Interviewer: The target is a putative pterin-4-alpha-carbinolamine dehydratase: MPQDAKLSAEEIAHALEPLPGWEVKAGKLHKEYRFPDFSRAMGFMVTSAFAIEAMNHHPEWCNVYNRVTVELISHDVGGITRRDVRLAAKLEETAQKML

The starting antibody Fv, with each chain numbered sequentially, is: VH: EVQLVQSGAEVKKPGASVKVSCKASGYTFTDDEIYWVRQAPGQGLEWIGEIYPDDGDTNFNEKFKSRATLTVDTSTSTAYLELSSLRSEDTAVYYCARGLLRKYWGQGTLVTVSS VL: DIQMTQSPSSLSASVGDRVTITCKASQNIGTAVAWFQQKPGKAPKGLIYSAKNLQSGVPSRFSGSGSGTDFTLTISSLQPEDFATYYCQQTRQKPRTFGQGTKVEIK

The predicted pose of the binder on its target:
Amino acid sequence: MPQDAKLSAEEIAHALEPLPGWEVKAGKLHKEYRFPDFSRAMGFMVTSAFAIEAMNHHPEWCNVYNRVTVELISHDVGGITRRDVRLAAKLEETAQKML
Amino acid sequence: EVQLVQSGAEVKKPGASVKVSCKASGYTFTDDEIYWVRQAPGQGLEWIGEIYPDDGDTNFNEKFKSRATLTVDTSTSTAYLELSSLRSEDTAVYYCARGLLRKYWGQGTLVTVSS
Amino acid sequence: DIQMTQSPSSLSASVGDRVTITCKASQNIGTAVAWFQQKPGKAPKGLIYSAKNLQSGVPSRFSGSGSGTDFTLTISSLQPEDFATYYCQQTRQKPRTFGQGTKVEIK
């Protein structure tokens, strides 16, 4: 299966257009979600796990109370790819249901 | 040089189907989604849907979901839009475009639906 | 679906004029707006992404602004090649809906 190409800075900026609050930080796509409470934060992570499993593309993420910090990178190419952007988009869809 | 070259004009009768092709070159076909947009004569632009060539995943405008099929052939770097159960209001120019940057568009394919 | 309403639907202007086209979204879409130029018989051409970012190769007389629900495309000094139809598109949600277009004509 061909690997996705590493995106350029301009390509990343364009790809983040529909993804509010997502930025490039330390070479990864980065966003911190803040939910109303812990239950919503946990619901976001558990619900998102189904899309993550289907894509076979996993975030580096953590949860503290109502916050979920997400970082996305494609380690096989050492950069940000279309897979990272697609996962960010699915996370946005799920988050909007829990915020 | 990135190019998207579409198949030629089609004339169809109501109730038939049409399949428009969009051959990509100048980039790795699986790196970017393909958008499909149409424009009826004298009208504005209407987003039909998109396809991700690497895994075939699609998203549709609900208006078209029951009649439109998007596919790709990665061996020929070609995307396809098939629209079934054609009606006269489906007469339009159909465009493909790369999703990222929305910089590269096909030349358009006129589909005319008339009895 | 998010509706995008452009105004005006058409306008007449002279070379050198400052032209302003507006686009209103039916709900808050942040800055997820693109602007396109289309000449008769041609495919659309991208001008602006993310409300205000000029695409490479687009002249600096084009600019975009706005966030939330109200967005503006401005041509600071209209040139002969700028007579065309302009479209906004929201890119926040699918379907990626377009405004109905604004035709810019020679006065």

Designer: All structures and outcomes here are model predictions, and none comes from an experiment.

Interviewer: Heavy-chain E33, in CDR-H1, grazes target R82. What does E33D do?

Designer: It is predicted to be tolerated, ranking about level with the start, which remains the running best. The shorter acid keeps both the charge and the faint contact, so probably little changes.

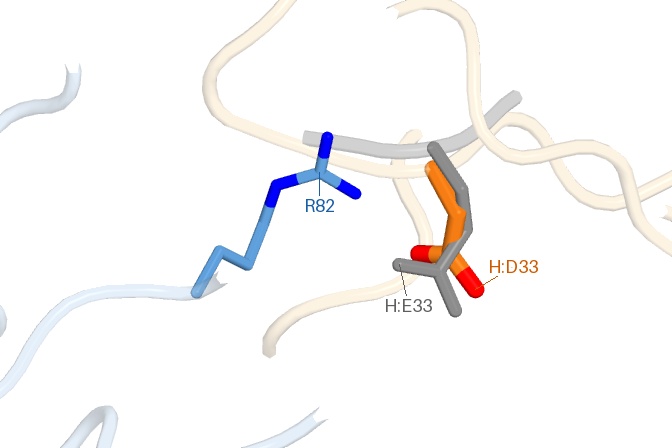
Heavy-chain E33D near target R82, with the old side chain gray, the new one orange and target residues blue. Throughout, dashed lines are the polar contacts of just the one model drawn; the text follows the consensus of the predictions, so the two can differ.

Interviewer: Heavy-chain D31 hydrogen-bonds to target R82 through its backbone and lies near target D4. What about D31G?

Designer: The modelled interaction gets stronger, and this becomes the running best. Glycine only brushes R82, but removing a negative charge beside D4 probably outweighs the lost bond.

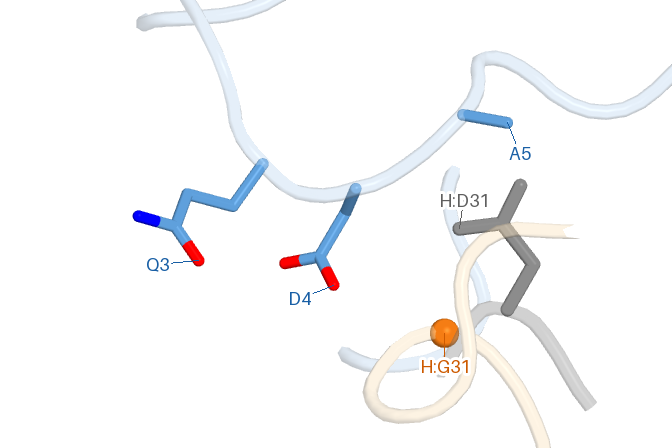
Heavy-chain D31G with target Q3, D4 and A5.

Interviewer: Light-chain A32, in CDR-L1, lightly touches target E17 and P18. How does A32L fare?

Designer: It is predicted to be severely damaging, and the complex can no longer be modelled reliably. There may be too little room for a branched side chain here.

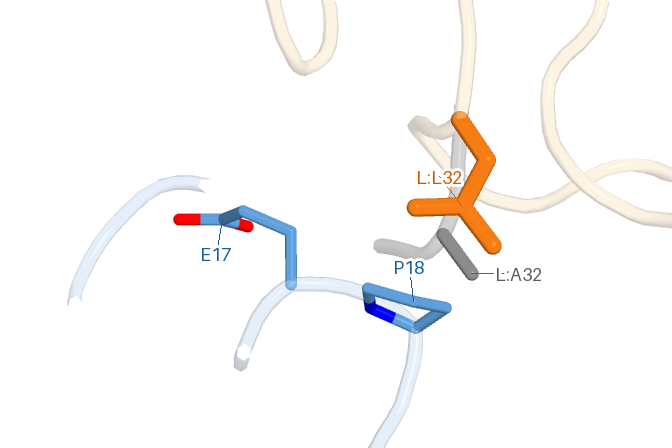
Light-chain A32L beside target E17 and P18.

Interviewer: Heavy-chain D55, in CDR-H2, forms a salt bridge with target R86. What happens with D55E?

Designer: The modelled interaction gets weaker. Glutamate keeps the bridge, but light-chain T91 stops resting against target E17. The extra length may shift how the antibody sits.

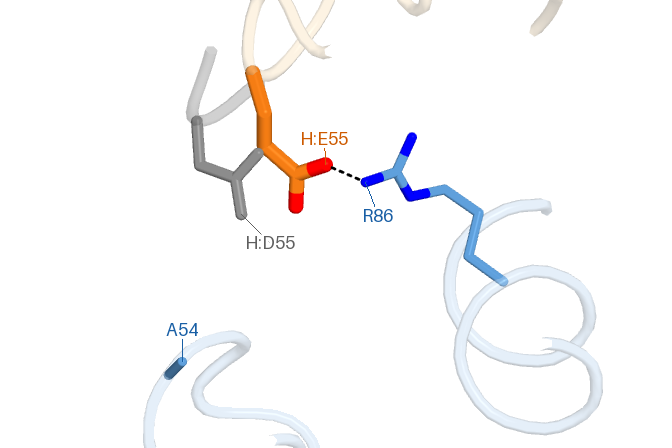
Heavy-chain D55E with target A54 and R86.

Interviewer: And D55L, at that same heavy-chain partner of target R86?

Designer: That is predicted to be damaging too. Leucine leans against target A54, and this nonpolar contact apparently fails to replace the salt bridge.

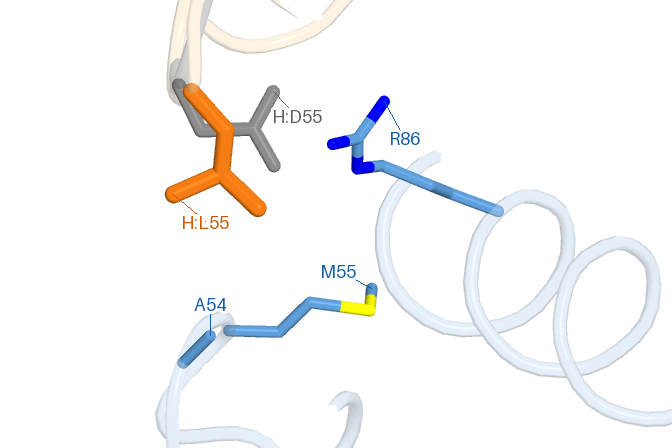
Heavy-chain D55L with target A54, M55 and R86, the old binder overlaid on the new pose.

Interviewer: Back at light-chain A32, on the edge of target E17 and P18, what does A32Y give?

Designer: A much weaker modelled interaction, with no dependable binding arrangement. Together with the leucine result, this suggests the position needs to stay small.

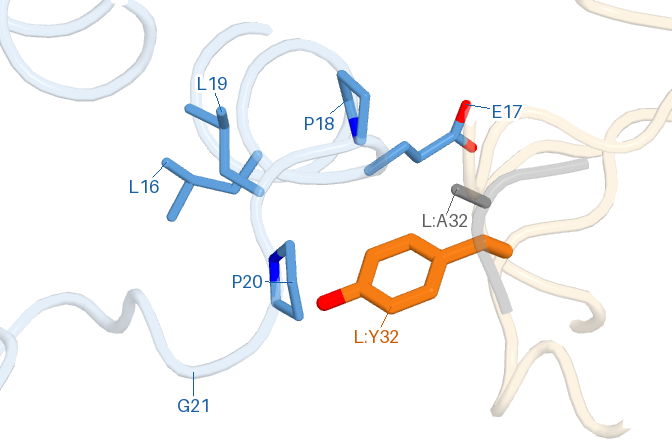
Light-chain A32Y beside target residues L16 through G21.

Interviewer: Light-chain Y49, a framework residue, lies against target A13 and H14. What about Y49R?

Designer: The predicted damage is large, and the antibody has no trustworthy placement. Although target acids are nearby, a flexible, charged side chain is probably a poor substitute for a flat ring on this helix.

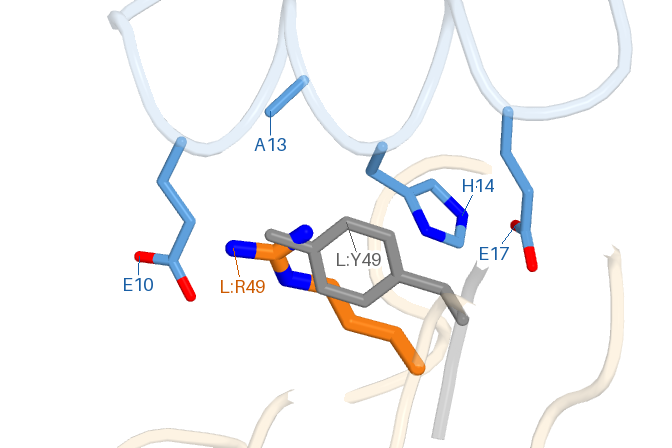
Light-chain Y49R with target E10, A13, H14 and E17.

Interviewer: Light-chain V33, in CDR-L1, has only a glancing contact with target E17. Does V33K change anything?

Designer: It is predicted to be tolerated, with no clear gain, so it is not kept. Lysine stays just as marginal and forms no salt bridge, which likely explains why the added charge does so little.

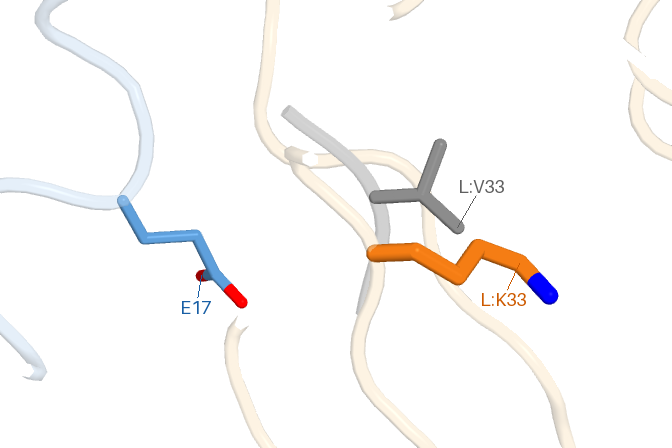
Light-chain V33K near target E17.

Interviewer: Light-chain Q55, in CDR-L2, skims target H14. How does Q55R compare?

Designer: The modelled interaction is about the same, and the running best stands. Arginine brushes target E10 instead, without pairing with it, so the position seems peripheral.

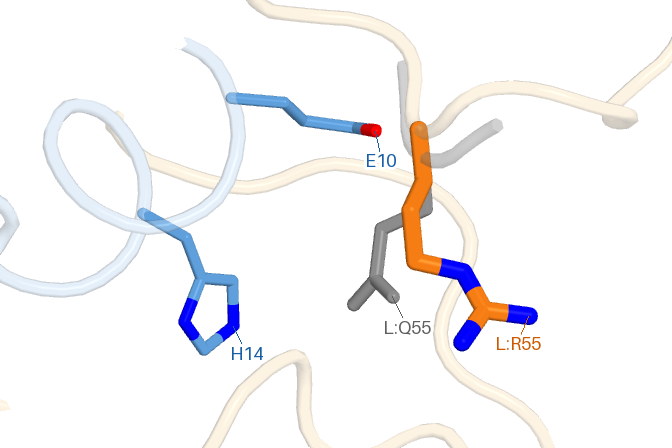
Light-chain Q55R with target E10 and H14.

Interviewer: Heavy-chain R102, in CDR-H3, rests against target H14, hydrogen-bonds to it and forms a salt bridge with target E17. What does R102G do?

Designer: The modelled interaction gets far weaker, leaving no credible complex. Glycine can supply none of those side-chain contacts and may also loosen the loop, so this arginine looks like an anchor.

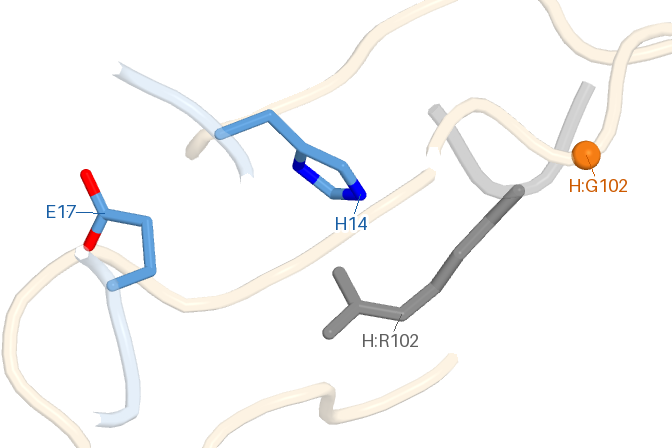
Heavy-chain R102G with target H14 and E17.

Interviewer: Heavy-chain Y52, in CDR-H2, lies against target R86. What follows from Y52E?

Designer: It is predicted to be damaging. Glutamate forms salt bridges with target R82 and R86, but heavy-chain D32 loses its bridge to R82, and heavy-chain D57 its bridge to R86. The new acid seems merely to take over its neighbours' partners, at the cost of the ring.

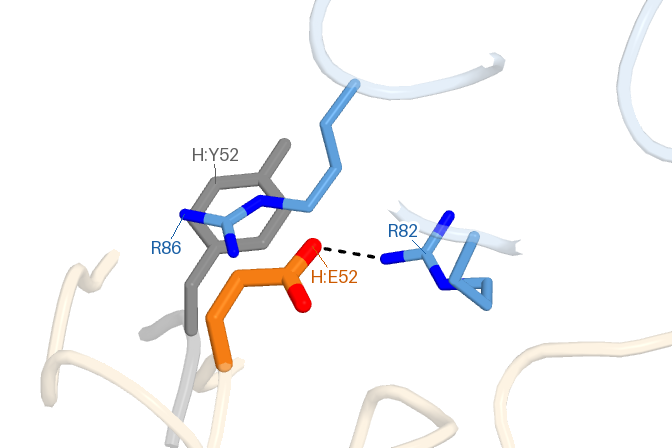
Heavy-chain Y52E with target R82 and R86.

Interviewer: Returning to heavy-chain D55 and its bridge to target R86, how does D55N do?

Designer: The modelled interaction weakens. Asparagine keeps a hydrogen bond to R86 but has no charge. With glutamate and leucine also falling short, both aspartate's charge and its length appear to matter in this arrangement.

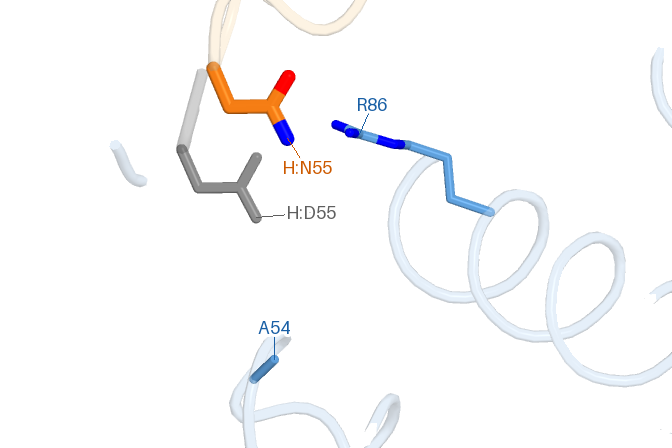
Heavy-chain D55N with target A54 and R86.

Interviewer: And Y49V, where the light-chain ring covers target A13 and H14?

Designer: The prediction is damaging, though less so than for arginine. Valine still contacts H14 but loses A13, suggesting that the ring's breadth is useful.

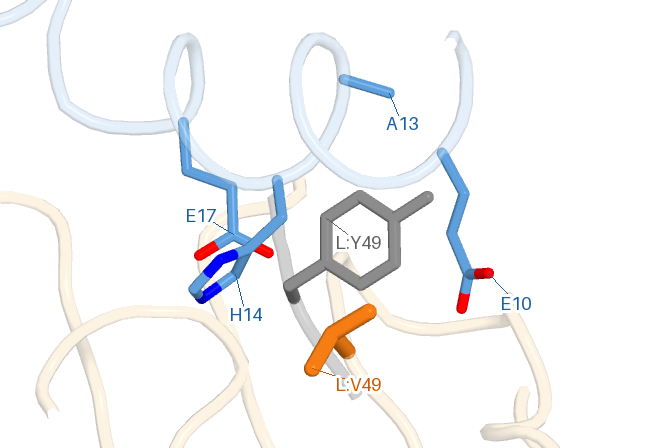
Light-chain Y49V with target E10, A13, H14 and E17.

Interviewer: Heavy-chain G31, carried forward from earlier, just reaches target R82. What about G31S?

Designer: It is predicted to be advantageous and becomes the running best. Serine settles against target D4, while heavy-chain D32 gains close contact with R82. A small neutral side chain probably adds contact without restoring aspartate's repulsion.

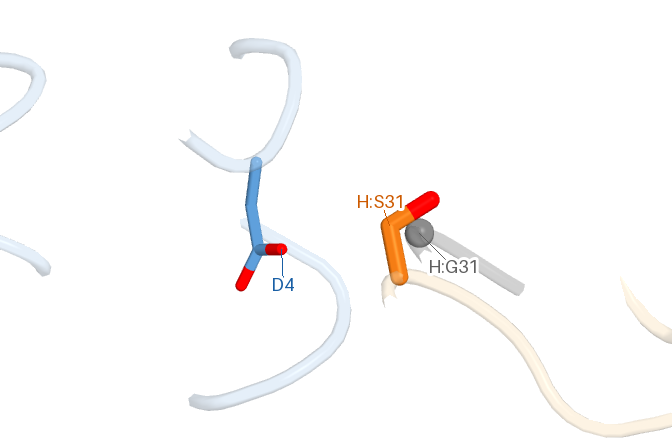
Heavy-chain G31S beside target D4.

Interviewer: Light-chain T91, in CDR-L3, both presses against target E17 and hydrogen-bonds to it. What does T91N do?

Designer: The modelled interaction gets weaker. Asparagine retains the hydrogen bond but not the close fit, and heavy-chain R102 loses its salt bridge to E17. Threonine may help position that glutamate for the arginine.

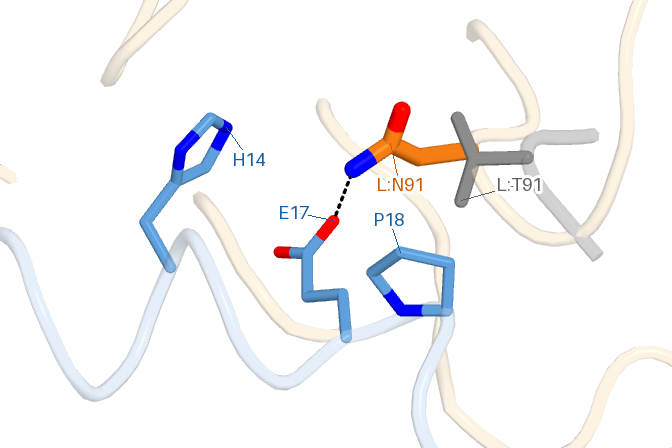
Light-chain T91N with target H14, E17 and P18.

Interviewer: Heavy-chain T28, in CDR-H1, makes faint contact with target P2 and Q3. How does T28Y fare?

Designer: It is predicted to be damaging. Tyrosine reaches target A5, while heavy-chain D32 loses its close fit against target R82. The ring may nudge the loop, but the contacts offer no firm explanation.

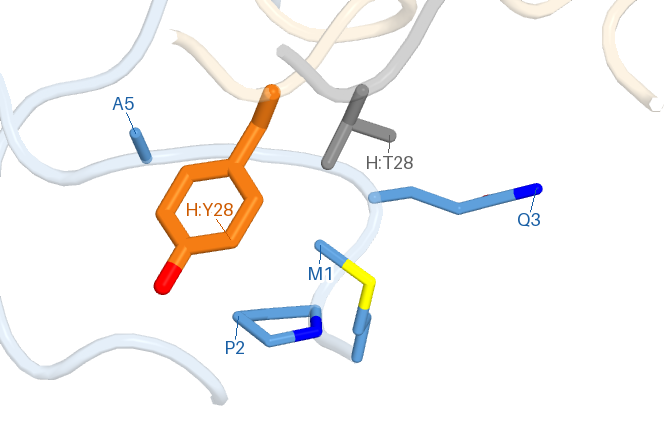
Heavy-chain T28Y with target M1, P2, Q3 and A5.

Interviewer: Heavy-chain D54, in CDR-H2, forms a salt bridge with target R86. What happens with D54F?

Designer: The modelled interaction gets stronger, making this the running best. Phenylalanine nestles against target M1, P2, D4 and R83. Heavy-chain T28 now meets D4, and heavy-chain T30 contacts P2 and hydrogen-bonds to the backbone of target Q3. Engaging the target's N-terminus appears to outweigh the lost salt bridges, which include heavy-chain D55 to R86 and heavy-chain D57 to target K90.

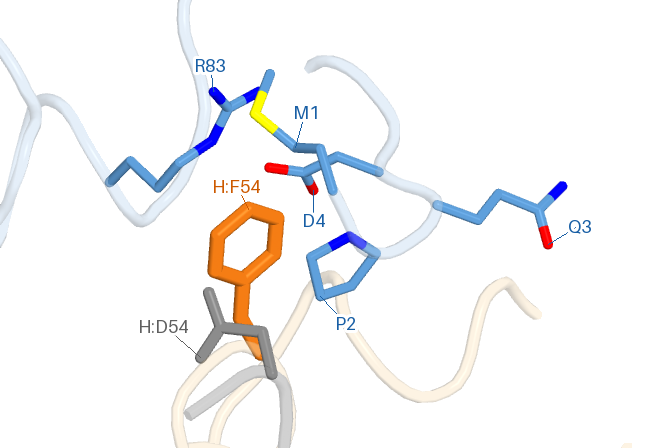
Heavy-chain D54F with target M1, P2, Q3, D4 and R83, the old binder overlaid on the new pose.

Interviewer: Light-chain Q55 now grazes target E10. What does Q55N give?

Designer: It is predicted to be tolerated, with essentially no change, and is not kept. The shorter amide touches E10 just as faintly, again suggesting a peripheral position.

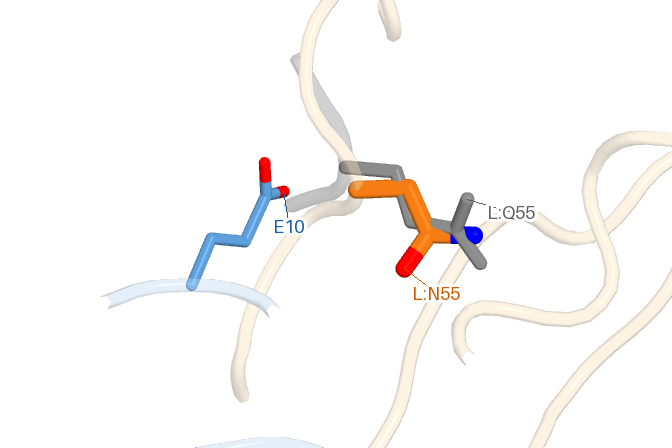
Light-chain Q55N near target E10.

Interviewer: Which design is best overall?

Designer: The one with heavy-chain D31S+D54F, the serine having arrived by way of glycine. It is predicted to be far better than the start, although confidence in its interface is only moderate.

Its sequence is: VH: EVQLVQSGAEVKKPGASVKVSCKASGYTFTSDEIYWVRQAPGQGLEWIGEIYPFDGDTNFNEKFKSRATLTVDTSTSTAYLELSSLRSEDTAVYYCARGLLRKYWGQGTLVTVSS VL: DIQMTQSPSSLSASVGDRVTITCKASQNIGTAVAWFQQKPGKAPKGLIYSAKNLQSGVPSRFSGSGSGTDFTLTISSLQPEDFATYYCQQTRQKPRTFGQGTKVEIK

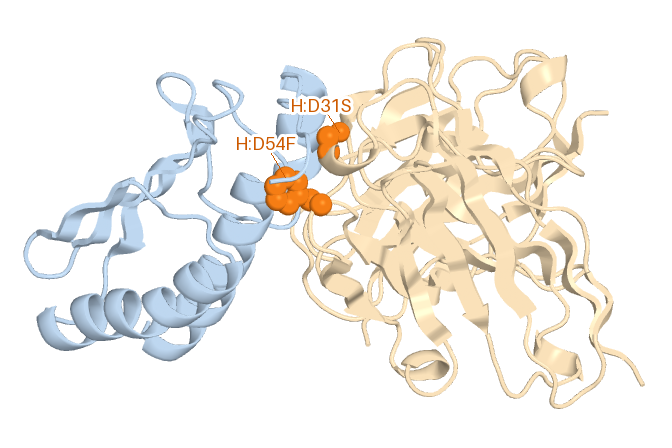
The final complex, with the target pale blue, the binder pale orange and side chains that differ from the start as orange spheres.

Interviewer: What does this target want from a binder?

Designer: On the target helix running from E10 to E17, the predictions favor keeping the existing fit. Heavy-chain R102 engages H14 and E17, light-chain T91 supports E17, and light-chain Y49 lays a ring over A13 and H14. Light-chain position 32 does best small. Heavy-chain L100 and L101 also cover this helix, though neither is tested by a mutation.

At target R82 and R86, the predictions favor the aromatic heavy-chain Y52 among acids, with heavy-chain D32, E33, E50 and D57 supplying the final salt bridges. Aspartate is the best residue tried at heavy-chain 55, but that comparison predates D54F, which removes its bridge.

At the target's N-terminus, they favor a small neutral residue at heavy-chain 31 and an aromatic ring at heavy-chain 54, in place of acids near target D4.

They argue against bulk at light-chain 32, tyrosine at heavy-chain 28, removing heavy-chain R102, and giving up the rings of light-chain Y49 or heavy-chain Y52. Adding positive charge at light-chain 33 or 55, where it finds no salt-bridge partner, brings no predicted gain.